Mutating an antibody Fv against a cyclic nucleotide-binding domain protein

The target is a cyclic nucleotide-binding domain-containing protein from Chloroflexota, possibly just one domain of it.

Target sequence: MSISIDLLKRVPLFANLEKDELAQIALICTEEKVSPNELVIEQNTTGTEMYIIADGSMDVFISGLNNSRSLVVLGRGQVIGEMALIDEGYRSASVRATNGEARLYRVESEDFYELCEKYNHIGYIVMRNLAVDVAFKLRHRNLAEL

Starting antibody Fv: VH: EVQLQESGPSLVKPSQTLSLTCSVTGDYITRFRRSWIRKFPGNKLEYMGYITTGGITLYHPSLKSRISITRDTSKNQYYLQLNSVTTEDTATYYCARITLKYWGQGTSVTVSS VL: DIVLTQSPATLSVTPGDSVSLSCRASQSISSRLHWYQQKSHESPRLLIKYASKLVSGIPSRFSGSGSGTDFTLSINSVETEDFGMYFCQQHKNELFTFGGGTKLEIK

Folding the sequences together gives this model.
């Protein structure tokens, strides 16, 4: 099923893209239904995909030997695993559906990079949006550590 | 056009080190996870391991003591080393991107006295 | 480790037949299964991603289905170019594994 342009417009990562550019991103999105409590991203693994939440809620959590701790619950229009668009490094947290079914759209980093080679403006805008987000989080992380 | 090409020896003696090169054109090796796969006589495929865009490696547990995957970004090449080979390492070796859309042609390696 | 069992090992058919190839996983892998074709003297070719997504450029006579532990690759009206080996591959975890393969051969 194709992701709606209206949903893509809600995704901050895709802010300032034109309608025809969002349509190109829609072509590389693949729907994935997720059962309640199903793990989608596992902490300390590498990954090549990000997800856009279309419906339901996703719990971002970290696990130690004997416990786990929820960091945030994300919903429609939010993304998980977007750092895969940068370097495919280790996942810093796990992500699972909450007590309800969730509907996601998966984007593979390879498909995204190929799209950006064809449409350089998409690549520029998305990477700029990522850089702004990372800069914001870095500044606020430093302030929180004071 | 993305192309991957394996190169290296076709014959290696037991106990020696197998060294293979994957040369990549039309693509930068740091943009995608890069992997090595082998196909044994009898058509069994084994995923050997990969190197991520950030340089993190993962190896099949059965090979972990013998395998090394490295890269040279200035040459746009990545490499397989497999130490202490035996006749059971005789296979066709492929380099590929992890999503396996692009594969090299394969290079046949025989381990024999 | 996640073991993938493909059946049958060999499937002999006449061009024009429709066939189904099975891949069973030893534990749930959701939809994280790819299907590959490998003809003699060629590199493997990706046919189906995530159990059911047909790769661009692959003929529509190929389709995939399944989730959890049981997966099927279907070929509607086999053509002479379809004979060869078919492999499933799980990508649920970092220890990627392949099934043993199904040989599709002319009867």
């Amino acid at each position: 099923m194709s992701i709606s342009i209206d949903l893509l417009k809600r995704v901050p990562l895709f802010a300032n893209l034109e309608k025809d550019e969002l349509a190109q991103i829609a072509l590389i999105c693949t729907e994935e239904k997720v059962s309640p409590n199903e793990l989608v991203i596992e902490q300390n693994t590498t990954g090549t995909e990000m997800y856009i939440i279309a419906d339901g809620s996703m719990d971002v959590f970290i696990s130690g030997l004997n416990n786990s701790r929820s960091l945030v619950v994300l919903g429609r229009g939010q993304v998980i695993g977007e750092m895969a668009l940068i370097d495919e490094g280790y996942r810093s947290a796990s992500v699972r559906a909450t007590n309800g079914e969730a509907r996601l759209y998966r984007v593979e980093s390879e498909d995204f990079y190929e799209l950006c080679e064809k449409y350089n403006h998409i690549g520029y805008i998305v990477m700029r949006n990522l850089a702004v987000d990372v800069a914001f989080k870095l500044r606020h992380r430093n302030l929180a550590e004071l | 056009e993305v192309q991957l090409q394996e190169s290296g020896p076709s014959l290696v003696k037991p106990s020696q080190t197998l060294s293979l090169t994957c040369s990549v054109t039309g693509d930068y090796i740091t943009r995608f996870r890069r992997s090595w796969i082998r196909k044994f006589p009898g058509n069994k495929l084994e995923y050997m391991g990969y190197i991520t865009t950030g340089g993190i490696t993962l190896y099949h547990p059965s090979l972990k003591s013998r395998i090394s995957i490295t890269r040279d970004t200035s040459k746009n090449q990545y490499y397989l080393q497999l130490n202490s080979v035996t006749t059971e390492d005789t296979a066709t070796y492929y380099c590929a991107r992890i999503t396996l859309k692009y594969w090299g042609q394969g290079t046949s390696v025989t381990v024999s006295s | 480790d996640i073991v993938l069992t493909q059946s049958p090992a060999t499937l002999s058919v006449t061009p024009g037949d429709s066939v189904s190839l099975s891949c069973r996983a030893s534990q749930s892998i959701s939809s994280r299964l790819h299907w590959y074709q490998q003809k003699s003297h060629e590199s493997p070719r990706l046919l189906i991603k995530y159990a059911s997504k047909l790769v661009s450029g692959i003929p529509s006579r190929f389709s995939g289905s399944g989730s959890g532990t049981d997966f099927t690759l279907s070929i509607n009206s086999v053509e002479t170019e379809d004979f060869g080996m078919y492999f499933c591959q799980q990508h649920k975890n970092e220890l990627f594994t392949f099934g043993g393969g199904t040989k599709l051969e002319i009867k």

The site on the target spans a helix bearing Glu110, Tyr113 and Glu114, strands bearing Glu49, Tyr51 and Glu108, and loops around Thr46 and Glu88. Antibody residues carry the prefix VH or VL, and each chain is numbered sequentially. All structures and outcomes here are computed predictions, and none comes from an experiment. Each mutant is compared with the parent, meaning the best design so far.

What does VH T99S do in CDR-H3? It is predicted to be harmless but no improvement, so the parent stays. VH Thr99 hydrogen-bonds to target Glu110, and serine keeps that bond while resting against the same residue. Elsewhere, VH Phe32 and VH Arg33 pick up contacts without evident benefit. Both threonine and serine offer a hydroxyl, which suggests that threonine's methyl group is dispensable.

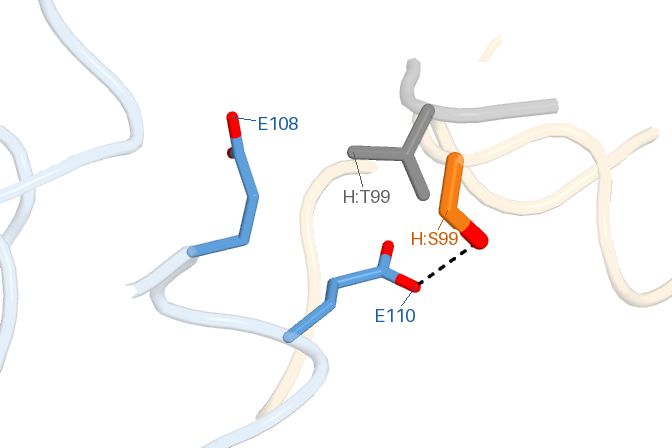
VH T99S beside target Glu108 and Glu110, with the old side chain gray, the new one orange and target residues blue. Throughout, dashed lines are the polar contacts of just the one model drawn; the discussion ignores those that don't recur across predictions.

How does VL R32Y fare in CDR-L1? The modelled interaction gets weaker, and the mutation is dropped. VL Arg32 forms a salt bridge with target Glu49 and hydrogen-bonds to target Tyr51 and the backbone of Val40. Tyrosine only grazes this area. Packing also disappears between VH Ile56 and target Tyr90, and between VL Tyr50 and target Glu108. A neutral ring seems a poor substitute for a flexible cation here.

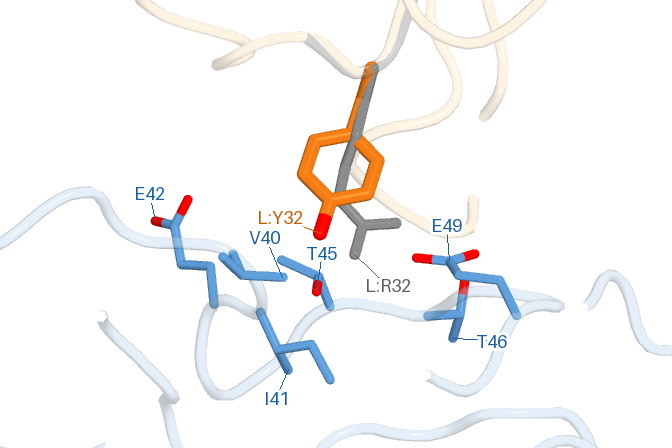
VL R32Y, with the old binder laid onto the new pose, near target Val40, Ile41, Glu42 and Glu49.

What about VL R32K at the same position? This mutant scores level with the parent, which is retained. Lysine gives up arginine's hydrogen bonds but preserves the salt bridge to target Glu49, while VH Arg33 gains one to target Glu88. The positive charge probably matters more than the accompanying hydrogen bonds.

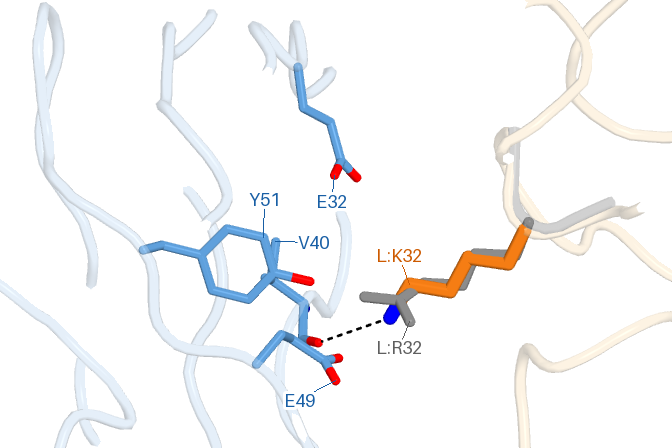
VL R32K with target Glu32, Val40, Glu49 and Tyr51.

What happens with VL R32F? It is expected to reduce affinity sharply and is discarded. The complex can no longer be modelled reliably, so there are no new contacts to interpret. Phenylalanine can supply neither arginine's salt bridge nor its side-chain hydrogen bonds. Together with the tyrosine and lysine results, this points to a need for positive charge opposite target Glu49.

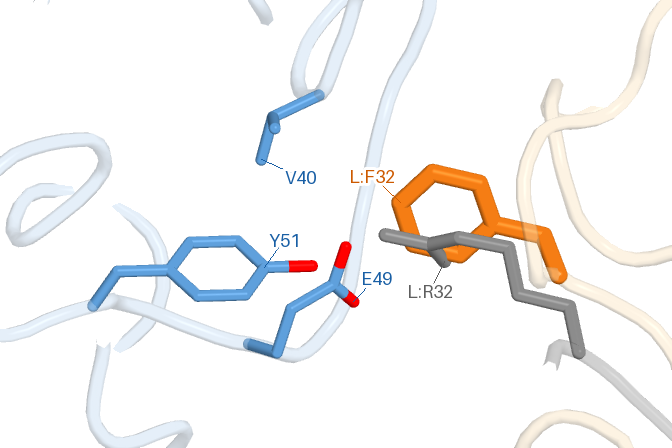
VL R32F with target Val40, Glu49 and Tyr51.

How does VH F32L in CDR-H1 compare with the parent? It outperforms it in silico and becomes the new parent. VH Phe32 lies against target Glu110 and Tyr113, and leucine holds both contacts while also reaching target Ser109. Nearby, VH Asp27 gains a hydrogen bond to target Tyr113, and VH Ile98 settles against target Thr48 and Glu110. The smaller hydrophobic side chain may let these loops sit closer to the helix.

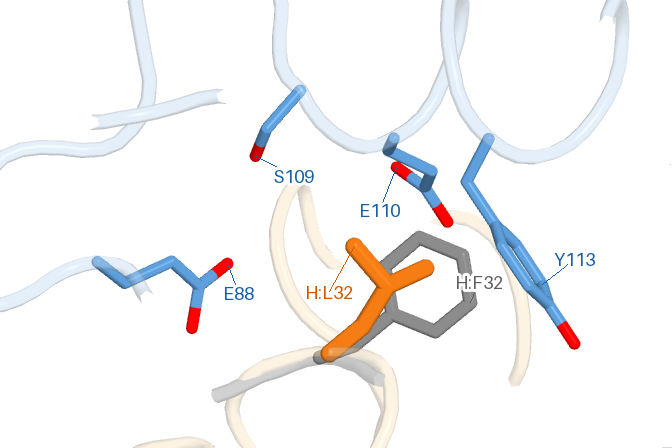
VH F32L among target Glu88, Ser109, Glu110 and Tyr113.

What is the effect of VH T99D? It is predicted to be very harmful, so threonine stays. In the parent, VH Thr99 both touches and hydrogen-bonds to target Glu110, whereas the mutant yields no trustworthy binding arrangement. Unlike serine, aspartate replaces a hydrogen-bond donor with a negative charge, and repulsion from the glutamate is the likely cause.

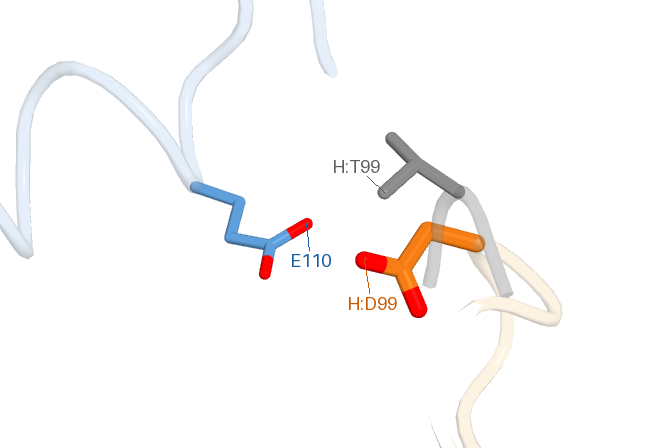
VH T99D with target Glu110.

Where does VH D27F, in CDR-H1, rank? It scores below the parent and is set aside. The hydrogen bond from VH Asp27 to target Tyr113 vanishes, and phenylalanine finds no lasting contact in its place. VH Leu32 also loses touch with target Ser109, and VH Ile98 with target Glu110, although VH Arg33 now meets target Glu88. An acidic side chain can apparently be useful even at this acidic site when it faces a donor such as tyrosine.

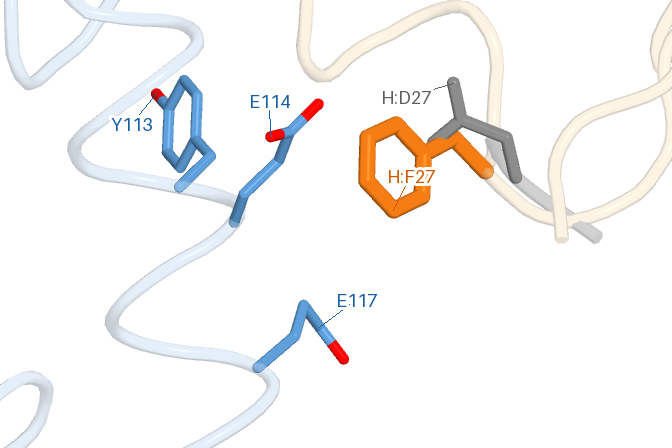
VH D27F with target Tyr113, Glu114 and Glu117.

What comes of VH G54R in CDR-H2? Predicted binding is essentially unchanged, and the parent stands. VH Gly54 only brushes target Asp87, while arginine lies against it and forms a salt bridge. However, neighbouring VH Thr53 loses its packing and hydrogen bond with that aspartate, as other contacts form with target Thr46 and Glu88. The gains and losses may simply cancel.

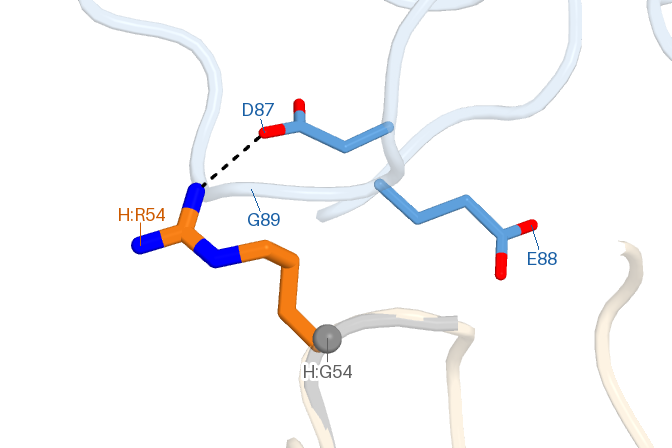
VH G54R beside target Asp87, Glu88 and Gly89.

How does the interface respond to VH I98Q in CDR-H3? The modelled interaction gets stronger, and the mutation joins VH F32L in the parent. Glutamine preserves isoleucine's packing against target Thr48 and Glu110 and adds hydrogen bonds to target Glu108 and Ser109. Surrounding contacts shift both ways: for example, VH Thr99 reaches target Glu108 while VH Leu32 leaves target Ser109. The benefit plausibly comes from an amide that fills similar space while satisfying polar neighbours.

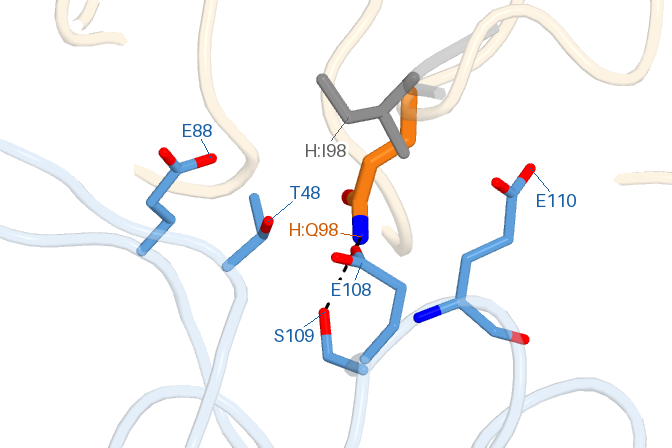
VH I98Q among target Thr48, Glu108, Ser109 and Glu110.

What does VH G54S do? It is expected to enhance affinity and is carried forward. In the current parent, VH Gly54 makes only glancing contact with target Glu88. Serine hydrogen-bonds to that residue's backbone, and VH Thr53 gains packing against target Asp87. Compared with arginine, which was tried on an earlier parent, a small polar residue seems able to add a bond without unsettling its neighbour.

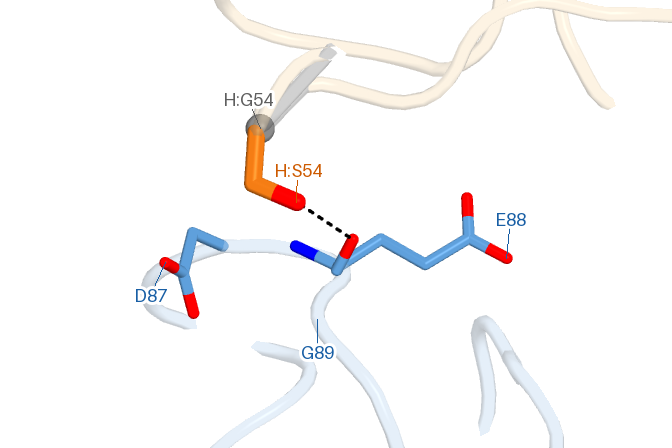
VH G54S beside target Asp87, Glu88 and Gly89.

How does VL S30N fare in CDR-L1? It scores about the same as the parent and is not adopted. VL Ser30 has no consistent partner, whereas asparagine touches target Glu32 and hydrogen-bonds to target Glu38 and the backbone of Lys33. These added contacts do not explain the lack of improvement.

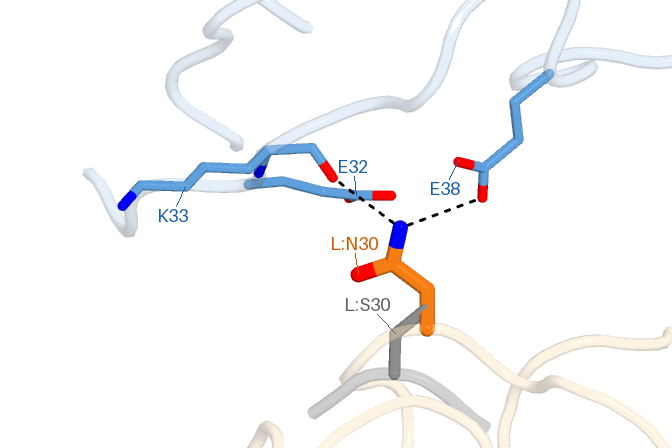
VL S30N with target Glu32, Lys33 and Glu38.

What follows from VH R97Y in CDR-H3? The mutant underperforms badly in silico and is rejected. VH Arg97 forms salt bridges with target Glu110 and Glu114, but tyrosine scarcely reaches Glu110. Hydrogen bonds from VH Thr52 and VH Ser54 to target Glu88, and from VH Gln98 to target Glu108, also disappear, and new ones from VH Arg31 and VH Arg33 do not compensate. The arginine probably anchors the antibody on the acidic helix.

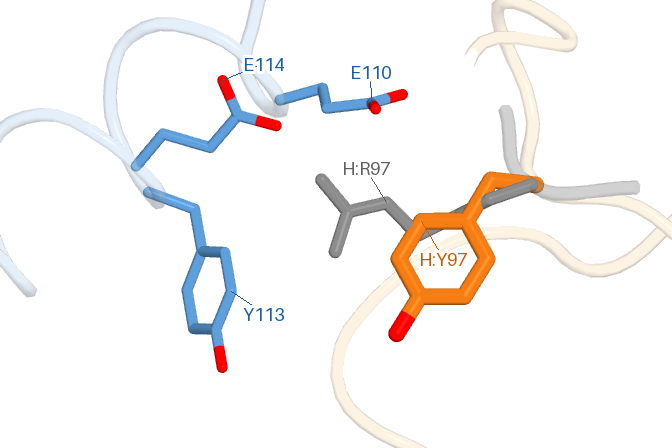
VH R97Y with target Glu110, Tyr113 and Glu114.

What is the result of VL N93S in CDR-L3? The mutation is predicted to be neutral, leaving the parent in place. Neither asparagine nor serine engages the target in any sustained way, which presumably explains the tolerance.

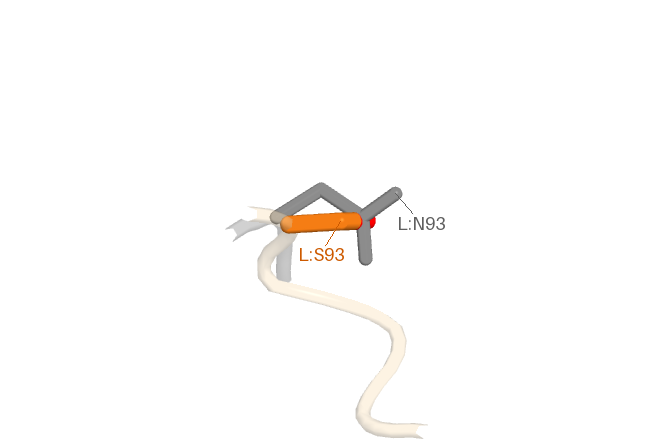
VL N93S, with no target residue close enough to be drawn.

How does VL K53Q in CDR-L2 compare? The modelled interaction holds steady, and lysine is kept. In the parent, VL Lys53 hydrogen-bonds to the backbone of target Leu27, while glutamine bonds to target Thr30 instead. One polar contact replaces another, so charge appears unnecessary here.

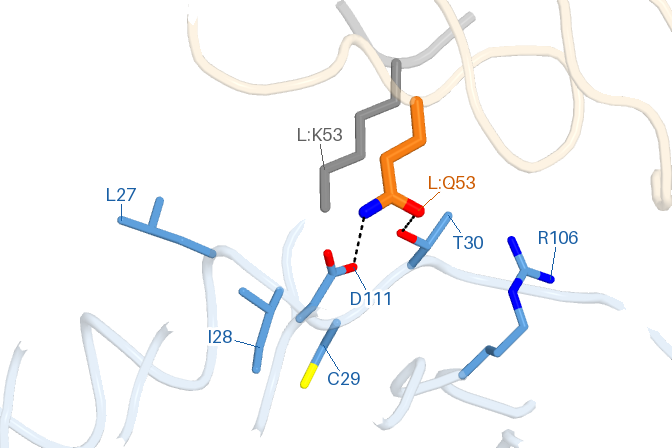
VL K53Q with target Leu27, Thr30, Arg106 and Asp111.

The best design overall carries VH F32L+G54S+I98Q with an unchanged VL, and it scores far above the starting Fv in silico.

Its sequence: VH: EVQLQESGPSLVKPSQTLSLTCSVTGDYITRLRRSWIRKFPGNKLEYMGYITTSGITLYHPSLKSRISITRDTSKNQYYLQLNSVTTEDTATYYCARQTLKYWGQGTSVTVSS VL: DIVLTQSPATLSVTPGDSVSLSCRASQSISSRLHWYQQKSHESPRLLIKYASKLVSGIPSRFSGSGSGTDFTLSINSVETEDFGMYFCQQHKNELFTFGGGTKLEIK

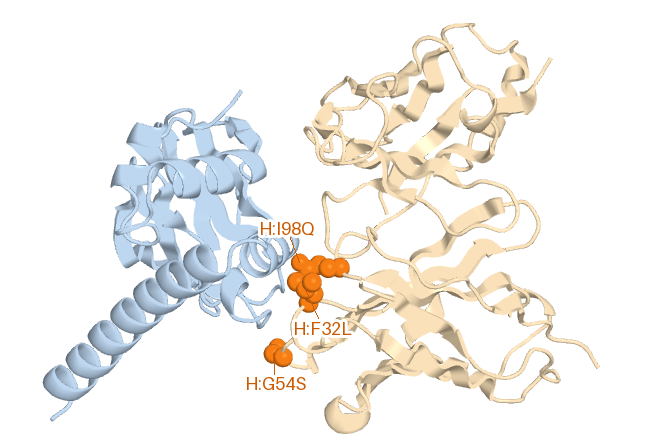
The whole final complex, with the target pale blue, the binder pale orange and the side chains that differ from the start as orange spheres.

Against this target, the predictions favor positive charges placed opposite particular glutamates: arginine at VH 97 for target Glu110 and Glu114, and arginine or lysine at VL 32 for target Glu49. Around these anchors they favor leucine over phenylalanine at VH 32, against the helix, and polar side chains with partners in reach. These are glutamine at VH 98 for target Glu108 and Ser109, serine at VH 54 for the backbone of target Glu88, threonine or serine at VH 99 for target Glu110, and aspartate at VH 27 for target Tyr113.

The predictions disfavor aromatic replacements at VL 32, VH 97 and VH 27, and a negative charge at VH 99. They show no preference among the residues tried at VL 30, VL 53 and VL 93, and no reward for arginine at VH 54, so an extra hydrogen bond or salt bridge does not by itself promise stronger predicted binding.